# Substitutions in a three-helix minibinder against a CBS domain-containing protein

The target is a CBS domain-containing protein from Gammaproteobacteria, possibly shown as one domain of a longer chain. CBS domains often act as regulatory modules that sense adenine nucleotides. The binder is an 86-residue minibinder. Every structure here is predicted, and every change in binding is a model's score of a predicted interface, not a measurement; whether any of these designs binds in reality is unknown.

Target sequence: MATKYVPLVATSLEQGASYHRVPHGYPELVRLDDPAKWVMTDLKMIQAFTIEPEATIEAANIKMIACGVRLLLVTNTLRDIIGLITATDILGEKPMQFLGKVGGTHRDILVSDIMTPQASLEVLHMVDVERARVGNIVETLKRSGRQHALVVDINEQGMTQKVRGIFSGTQISRQMGVVLEVPEIAHNFAELEQTLAH

Starting binder sequence: DIDSEELLEIYLKNMKVLNKKLDGDEFPSEEFLKEVIRGSKSFLKFLKKKFEKEKDPEKKKKLKINIEYVESQIKFLKVYLRELYR

The predicted pose of the binder on its target:
């Protein structure tokens, strides 16, 4: 049957064509003396995604992948931040450690069971970040022993903190050119497979 | 006999390396994810054989936790494979 929509006329892409860029791109590589905000995920430019604490970690994993992120803010019904969960939390040892303590099955594990709770989150202030270098952030994360730090400023009314940005130790390491050797990873799993085949 | 706790340590080390790769801007290749899943399945098979032969209730309980952990990791990795390469 006839549709109310006609297809657009398409042509070939010309050689030499470029693309429009989003203005909030981060430098691909940084040094310790570069501005700290070059390694910050700026929530004025990039939407943070959230999840409720009662969600399963399976649901959190699916949401991270669907949204193209590896971090979710954990929020209550008032939209207060009560924690942070990462794909590394889910793919790491935390679920095994939790089951070892309380029993049950992996599909029953909730975001609240393995998240980093709000009280354990360190916050930095945007005014200090504006003056900081990448090296200051690296030392901050090393000293705290944490992989993430939230950056806050004050809301437009000047009354409450509002999360403005996120630093990730893994993202900073990548931007500084610390790369994991992919062939070595593959050999380690292949070696495990061979060892277990006998 | 291969020590299951030593193999678990190797598995966890490999998962840490995988997590750092996944955190980067470049996602791992389809072939790499398939290799991780195969290695995880081999480890799972080993743990299940150990579980059936183990008679100590405390060791059997730890094996069950490890089995469920590896099963969930395989499930999560399969989601990555499906969504990244479709």
């Amino acid at each position: 049957m006839a549709t109310k929509y006609v297809p657009l006329v398409a042509t070939s892409l010309e050689q030499g064509a470029s693309y429009h860029r989003v203005p909030h791109g981060y430098p691909e590589l940084v040094r310790l003396d570069d501005p700290a905000k070059w390694v910050m995920t700026d929530l004025k430019m990039i939407q943070a995604f959230t999840i409720e604490p009662e969600a399963t970690i399976e649901a959190a994993n699916i949401k991270m992948i669907a949204c193209g992120v590896r971090l979710l803010l954990v929020t209550n019904t008032l939209r207060d931040i009560i924690g942070l969960i990462t794909a590394t939390d889910i793919l790491g040892e935390k679920p095994m450690q939790f089951l070892g303590k309380v029993g049950g099955t992996h599909r029953d594990i909730l975001v609240s069971d393995i998240m980093t709770p709000q009280a354990s989150l360190e916050v930095l202030h945007m005014v200090d970040v504006e003056r900081a270098r990448v090296g200051n952030i690296v030392e901050t994360l090393k000293r705290s022993g944490r992989q993430h730090a939230l950056v806050v400023d004050i809301n437009e009314q000047g009354m409450t903190q509002k999360v403005r940005g996120i630093f990730s130790g893994t993202q900073i390491s990548r931007q500084m050119g610390v790369v994991l050797e992919v062939p070595e990873i593959a050999h380690n799993f292949a070696e495990l497979e061979q060892t277990l085949a006998h | 006999d291969i020590d299951s706790e030593e193999l678990l340590e190797i598995y966890l080390k490999n998962m840490k390396v995988l997590n750092k790769k996944l955190d980067g801007d470049e996602f791992p290749s389809e072939e790499f994810l398939k290799e991780v899943i195969r290695g995880s399945k081999s480890f799972l098979k080993f743990l299940k054989k150990k579980f059936e032969k183990e008679k100590d209730p405390e060791k059997k309980k730890k094996l069950k936790i490890n089995i469920e952990y590896v099963e969930s990791q395989i499930k999560f990795l399969k989601v990555y494979l499906r969504e990244l390469y479709r």

The site is mostly helical, with some loops. It offers a greasy surface (Ile65, Leu91, Met96, Leu99, Phe189, Leu192, Leu196) edged by charged residues, including Glu58, Glu93, Glu193, Arg70 and Arg174. In the starting design, binder helix 1 lies along Met96, Phe189 and Leu192, helix 2 reaches Leu196, and helix 3 covers Ile65, Leu91 and His106. This design is the first running best.

## 1. S72G

Ser72 sits on binder helix 3, where its side chain contacts and hydrogen-bonds target His106. The substitution removes that side chain.

Computationally, the binder carrying S72G is predicted to bind favorably compared with the running best, and it becomes the new running best.

Gly72 keeps only a slight contact with His106. Nearby, binder Ile65 now reaches Gly100 and Tyr69 reaches Pro95, while Asp25 loses its contact with Arg174. The helix 3 contacts may compensate for the lost hydrogen bond, though the contacts do not fully explain the gain.

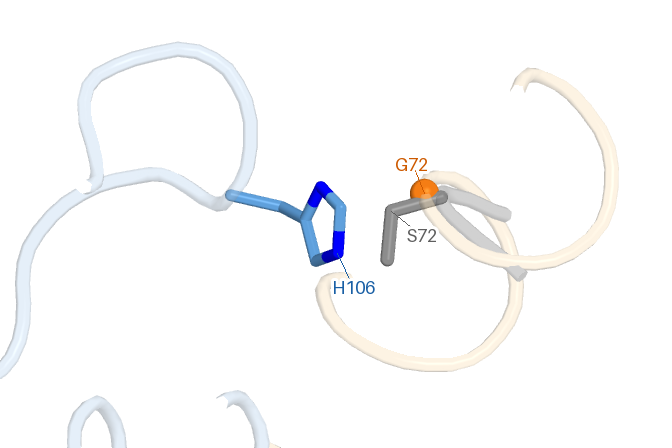
Close-up of S72G beside target His106, with the old side chain in gray, the new one in orange and the target's residue in blue. Only one of the repeated predictions is pictured each time, with dashes for its possible hydrogen bonds; only those that persist from model to model count as bonds in the text.

## 2. F32I, F46W, V79M and Y80L

Two substitutions fall on helix 2: Phe32 touches target Ile185 and Ala186, and Phe46 covers Leu196. Two fall on helix 3: Val79 rests on Ile65, and Tyr80 covers Ile65 and Leu91 while hydrogen-bonding Arg70.

The predicted effect of this combination on binding is strongly unfavorable, so the running best is unchanged.

Trp46 still covers Leu196, and Met79 moves to Glu58 and Ile62. Leu80 keeps Ile65 but loses both Leu91 and Arg70. Leucine has no polar group to offer Arg70, which may contribute, but the four effects cannot be separated.

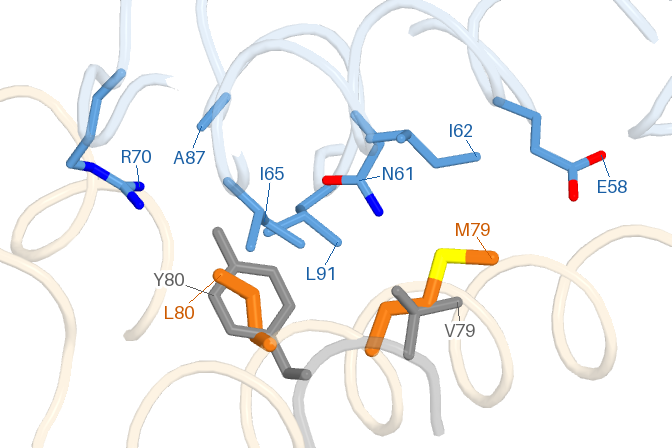
Close-up of Y80L and V79M near target Ile62, Ile65, Arg70 and Leu91.

## 3. N19M

Asn19, on helix 1, hydrogen-bonds target Arg70 and touches Thr88 and Leu91. Methionine replaces a polar side chain with a longer, greasy one.

Versus the running best, the N19M variant is predicted to be the weaker binder, and it is not carried forward.

Met19 holds Thr88 and Leu91 and adds Gly92, but the hydrogen bond to Arg70 disappears, as does the one from binder Tyr80. Weaker polar engagement of Arg70 is a plausible reason in this background.

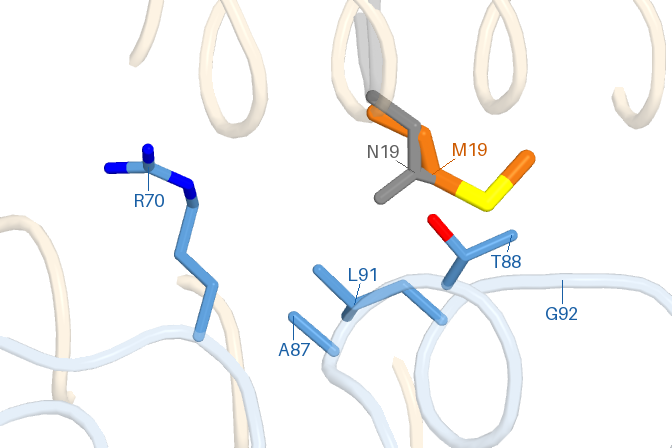
Close-up of N19M near target Arg70, Thr88, Leu91 and Gly92.

## 4. N14M, N19Y, K49N and Y80L

Asn14 on helix 1 hydrogen-bonds target Asn188 and lies against Ile185 and Phe189. Asn19 and Tyr80 both engage Arg70 and Leu91, with Asn19 also on Thr88 and Tyr80 on Ile65. Lys49, on helix 2, only grazes His198.

Computationally, the binder carrying these four substitutions is predicted to bind far less favorably than the running best, which stays in place.

The model does not settle on a trustworthy placement for this binder, so its new contacts cannot be read. Three of the four sites lose polar groups that had met the target, a possible factor that the combination leaves untested.

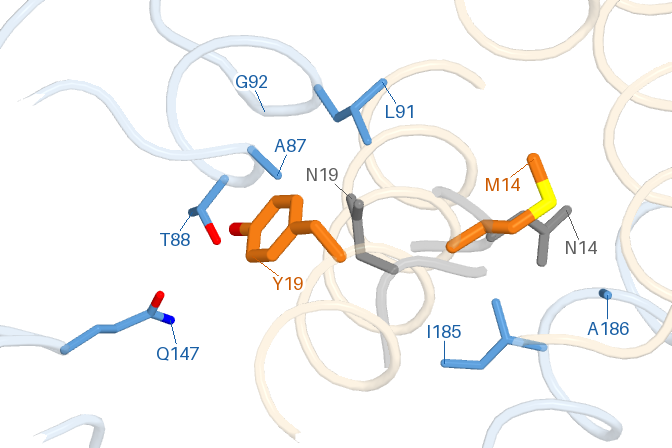
Close-up of N19Y and N14M, with target Thr88, Leu91, Ile185 and Ala186 among the residues drawn.

## 5. K20Y

Lys20 lies on helix 1 and, in the running best, makes only a marginal contact with target Thr170. Tyrosine exchanges its charged chain for an aromatic ring.

The predicted effect of K20Y on binding is favorable, and the substitution joins S72G in the running best.

Tyr20 now lies against Arg174, Val179 and Val182, and its backbone hydrogen-bonds Arg174. Some contacts elsewhere are lost, including the hydrogen bond from Asn14 to Asn188. The aromatic ring probably suits the valines better than a charged lysine does.

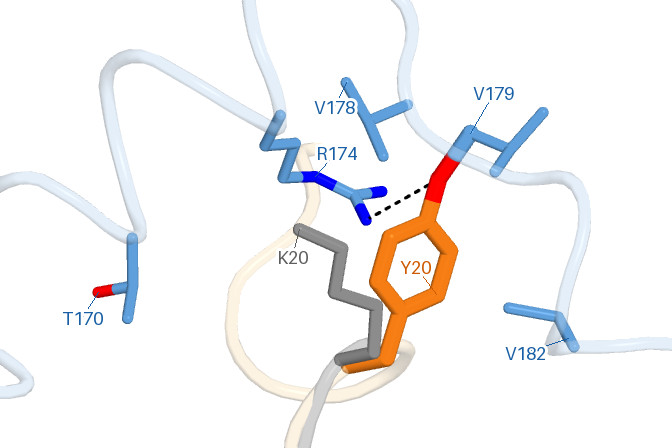
Close-up of K20Y near target Thr170, Arg174, Val179 and Val182.

## 6. E83R

Glu83 is near the end of helix 3, resting against target Ile65. Arginine reverses its charge.

Versus the running best, the E83R variant is probably an equally good binder by the model's estimate; the running best is retained.

Arg83 also rests against Ile65, while Tyr20 loses its contacts with Arg174. Because the contact at position 83 is the same, the charge there seems to matter little.

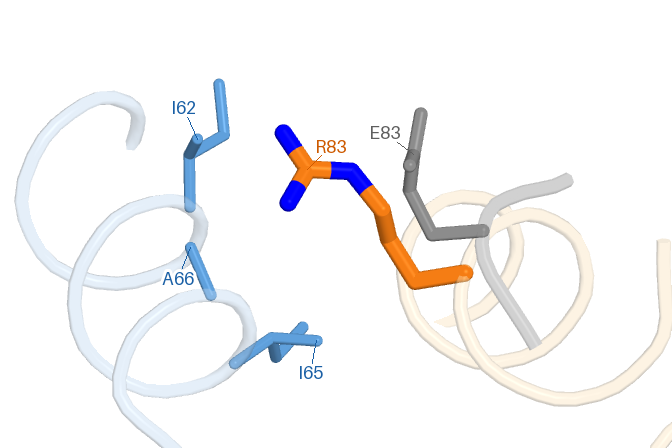
Close-up of E83R near target Ile62, Ile65 and Ala66.

## 7. I2K, N19L, V36T and R38K

Ile2, in the binder's leading loop, touches target Thr195. Asn19 touches Thr88 and hydrogen-bonds both Arg70 and the backbone of Leu91. On helix 2, Val36 covers Phe189 and Arg38 forms a salt bridge with Glu193.

Computationally, the binder carrying this set is predicted to bind much less favorably than the running best, so none of it is kept.

Lys2 and Lys38 hold no lasting contact with the target, and Thr36 makes only a faint one with Ile185. Leu19 retains Thr88 and Leu91 but not the hydrogen bonds. The losses are spread across the interface, and no single substitution can be blamed.

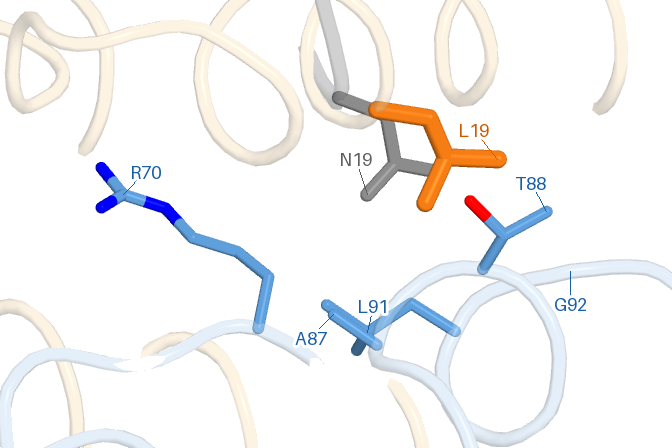
Close-up of N19L near target Arg70, Thr88, Leu91 and Gly92.

## 8. Y80D

Tyr80 on helix 3 covers target Ile65 and Leu91 and hydrogen-bonds Arg70. Aspartate is smaller and negatively charged.

The predicted effect of Y80D on binding is strongly unfavorable, and Tyr80 stays in the running best.

Asp80 still touches Ile65 but no longer covers Leu91 or bonds with Arg70, and Asn19 loses its own hydrogen bond to Arg70. The likely reason is that a short, charged side chain cannot replace the tyrosine's aromatic cover.

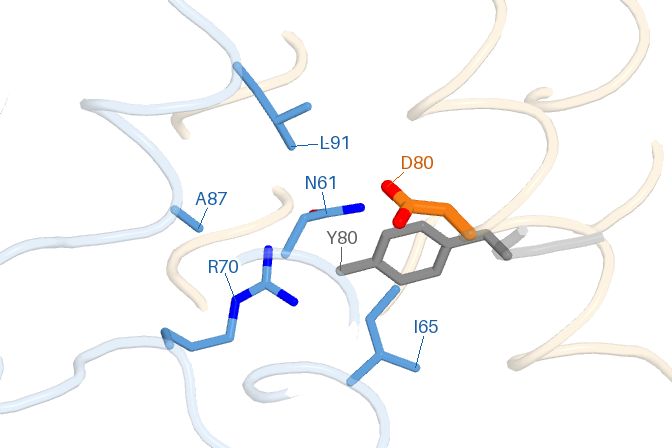
Close-up of Y80D near target Asn61, Ile65, Arg70 and Leu91.

## 9. L22I

Leu22, on helix 1, lightly touches target Arg70 and Leu91. Isoleucine is equally greasy and the same size, differing only in shape.

Versus the running best, the L22I variant is predicted to be a far weaker binder, and Leu22 is retained.

Ile22 gains contact with Arg70, including a backbone hydrogen bond. Around it, though, Asp23 loses its salt bridge with Arg70 and Asn19 its hydrogen bond. These losses may contribute, but the contacts do not clearly account for so large an effect.

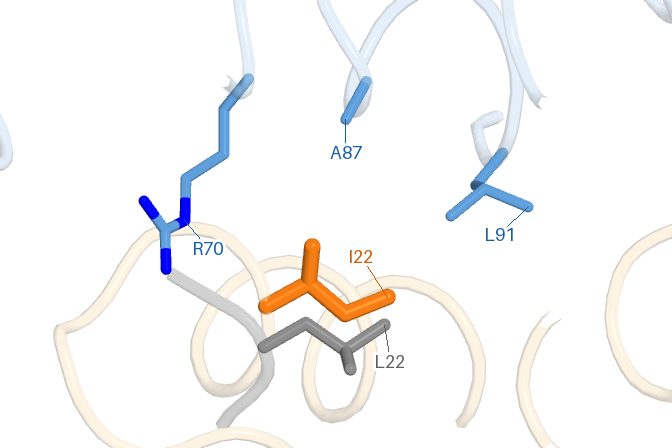
Close-up of L22I near target Arg70, Ala87 and Leu91.

## 10. E83K

Position 83 is varied again, with Glu83 still resting against target Ile65. Lysine, like arginine, brings a positive charge.

Computationally, the binder carrying E83K is predicted to bind comparably to the running best, which does not change.

Lys83 makes the same contact with Ile65. As with arginine, the interface appears indifferent to charge here.

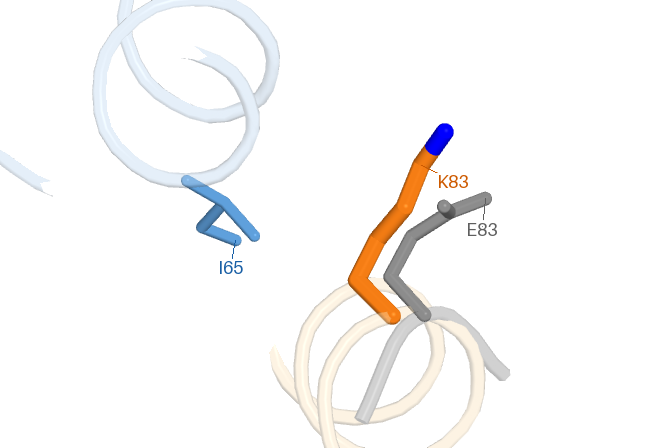
Close-up of E83K beside target Ile65.

## 11. F46R

Phe46, on helix 2, covers target Leu196. Arginine puts a positive charge where an aromatic ring had been.

The predicted effect of F46R on binding is strongly unfavorable, so Phe46 remains.

Arg46 has no lasting contact with the target, and the whole binder shifts on the surface. Leu8 moves from Met96 to Phe189, Leu12 leaves Glu93, and Asn14 leaves Asn188. A charged side chain is probably a poor partner for Leu196, and losing that anchor may favor the shift.

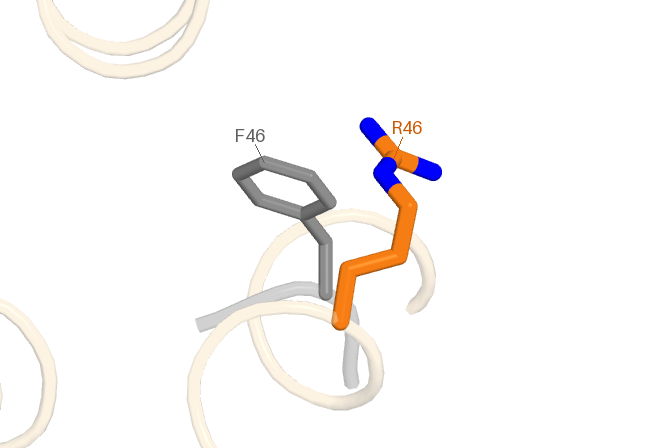
Close-up of F46R with the old binder laid onto the new pose, where no target residue lies close enough to be drawn.

## 12. D25I

Asp25 occupies the loop after helix 1. In the running best it makes no favorable contact and lies near target Glu28, which has the same charge. Isoleucine is neutral and greasy.

Versus the running best, the D25I variant is probably an equally good binder according to the model, and Asp25 stays.

Ile25 touches Ser173, and Asn14 regains its hydrogen bond to Asn188, but Tyr20 loses its contacts with Arg174. These gains and losses may roughly cancel.

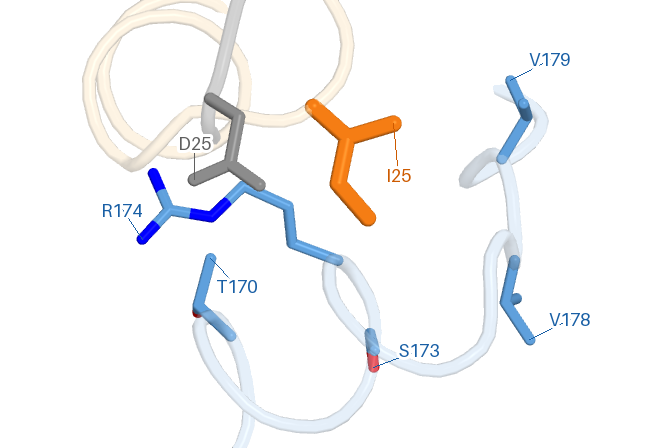
Close-up of D25I with the old binder laid onto the new pose, near target Thr170, Ser173, Arg174 and Val178.

## 13. L7W, G72T, F76T and V79L

Leu7 on helix 1 touches target Leu192. The other three sites are on helix 3: Gly72 lies near His106, Val79 rests on Ile65, and Phe76 spans Ile57, Glu58, Asn61, Ile90, Leu91 and His106.

Computationally, the binder carrying these substitutions is predicted to bind unfavorably compared with the running best, which is kept.

Trp7 spreads over Leu192, Thr195 and Leu196, and Leu79 keeps Ile65. Thr76, however, retains only Leu91 and a hydrogen bond to Asn61. The smaller, more polar threonine probably gives up useful greasy cover, although the combination does not isolate it.

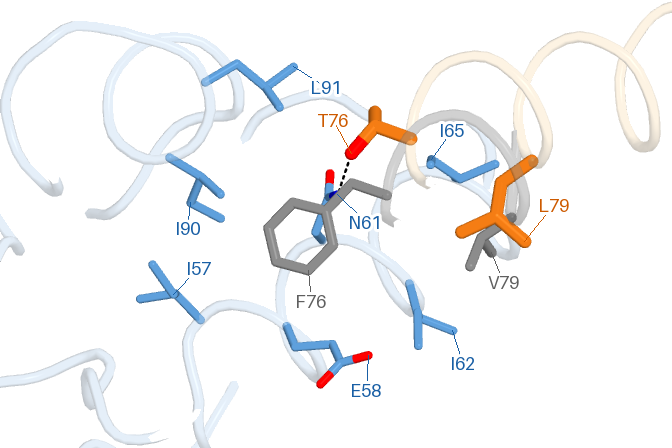
Close-up of F76T and V79L near target Glu58, Asn61, Ile65, Ile90 and Leu91.

## 14. M15Y, V17F, L22W and F76D

Three substitutions enlarge helix 1 side chains: Met15 lightly touches target Leu91 and Phe189, Val17 meets Val182 and Ala186, and Leu22 grazes Arg70 and Leu91. The fourth puts an acid in place of Phe76, which covers the broad patch from Ile57 to His106.

The predicted effect of this set on binding is strongly unfavorable, and the running best stands.

No reliable placement emerges, so there are no new contacts to interpret. An acid facing a largely greasy patch that includes Glu58 is a plausible liability, but the bulkier helix 1 residues could be equally responsible.

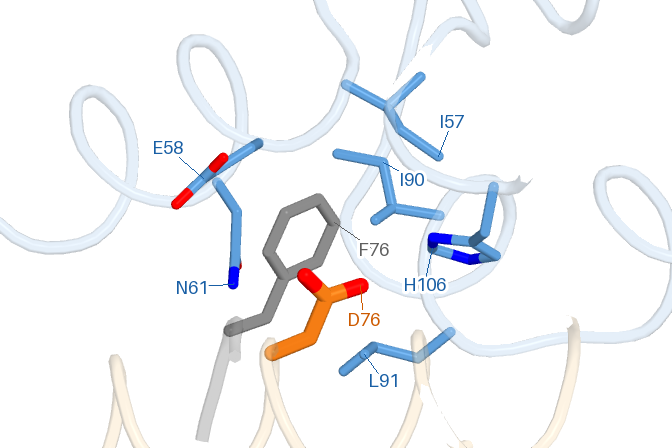
Close-up of F76D near target Glu58, Asn61, Ile90, Leu91 and His106.

## 15. E68K

Glu68, on helix 3, lies against target Leu99, Thr105 and His106, and its side chain hydrogen-bonds the backbone of His106. Lysine reverses the charge.

Versus the running best, the E68K variant is predicted to be the weaker binder, and Glu68 is retained.

Lys68 instead hydrogen-bonds the backbone of Gly104 and gives up the contacts with Leu99, Thr105 and His106. Tyr20 also loses Arg174. One new hydrogen bond probably does not repay the lost contacts.

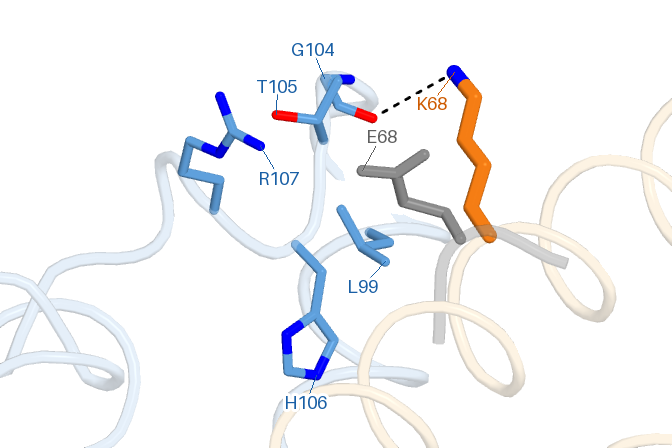
Close-up of E68K near target Leu99, Gly104, Thr105 and His106.

## 16. N19M, I65V, F76L and L77V

Asn19 touches target Thr88 and hydrogen-bonds Arg70 and the backbone of Leu91. On helix 3, Ile65 covers Leu99 and Gly100, Phe76 spans Ile57 to His106, and Leu77 has no lasting target contact.

Computationally, the binder carrying these four substitutions is predicted to bind favorably compared with the running best, and all four are carried forward.

Met19 covers Thr88 and Leu91, Val65 keeps both of its predecessor's contacts, and Leu76 loses only Ile57 while its backbone hydrogen-bonds Asn61. Gln73 gains a hydrogen bond to His106. Leucine is smaller than phenylalanine but still greasy, which may be why most of the patch stays covered. N19M alone was unfavorable in an earlier background, so its role here is unresolved.

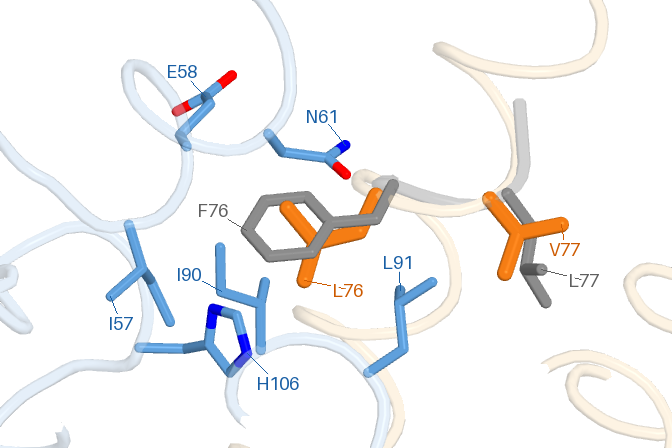
Close-up of F76L and L77V near target Glu58, Asn61, Ile90, Leu91 and His106.

## The overall best design

The last variant is the overall best. It carries S72G, K20Y, N19M, I65V, F76L and L77V, and its predicted binding is far better than that of the starting design.

Final binder sequence: DIDSEELLEIYLKNMKVLMYKLDGDEFPSEEFLKEVIRGSKSFLKFLKKKFEKEKDPEKKKKLKVNIEYVEGQIKLVKVYLRELYR

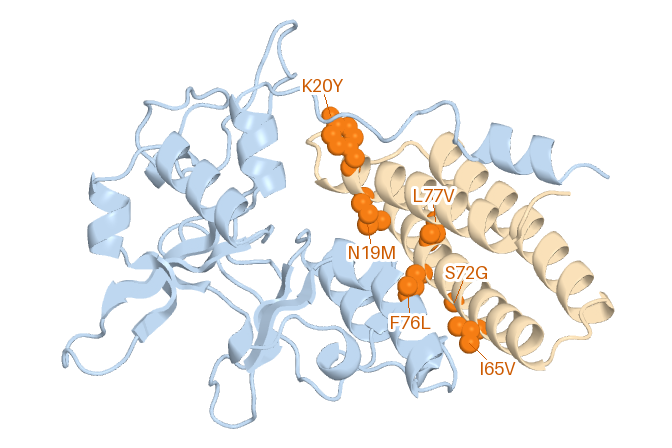
The whole final complex, with the target in pale blue, the binder in pale orange and the side chains that differ from the start shown as orange spheres.

## What this target wants from a binder

The predictions favor a broad greasy face with a few well-placed polar contacts. On helix 3, position 80 favors tyrosine over Ile65 and Leu91: aspartate alone is strongly unfavorable, and leucine appears only in failed combinations. Position 76 calls for a greasy side chain, with leucine or phenylalanine in the better designs and threonine or aspartate only in poorer combinations. Position 68 favors glutamate over lysine beside His106. Glycine is preferred to serine at position 72.

On helix 2, Phe46 is best kept greasy against Leu196; arginine there is strongly unfavorable. On helix 1, tyrosine at position 20 suits the valines near Arg174, and leucine at position 22 is strongly preferred to isoleucine for reasons the contacts leave unclear. Position 19 remains open: methionine looks unfavorable alone yet belongs to the best combination.

Tyr11, Phe43, Tyr69 and Gln73 were never varied, but their contacts in the final model, with Phe189 and Leu192, Leu196, the Gly92 backbone, and Leu91 and His106 respectively, argue for keeping them. Positions 25 and 83 tolerate the changes tried. Above all, the predictions advise against placing charge where the binder covers greasy target residues, and against assuming that a new hydrogen bond will repay lost cover.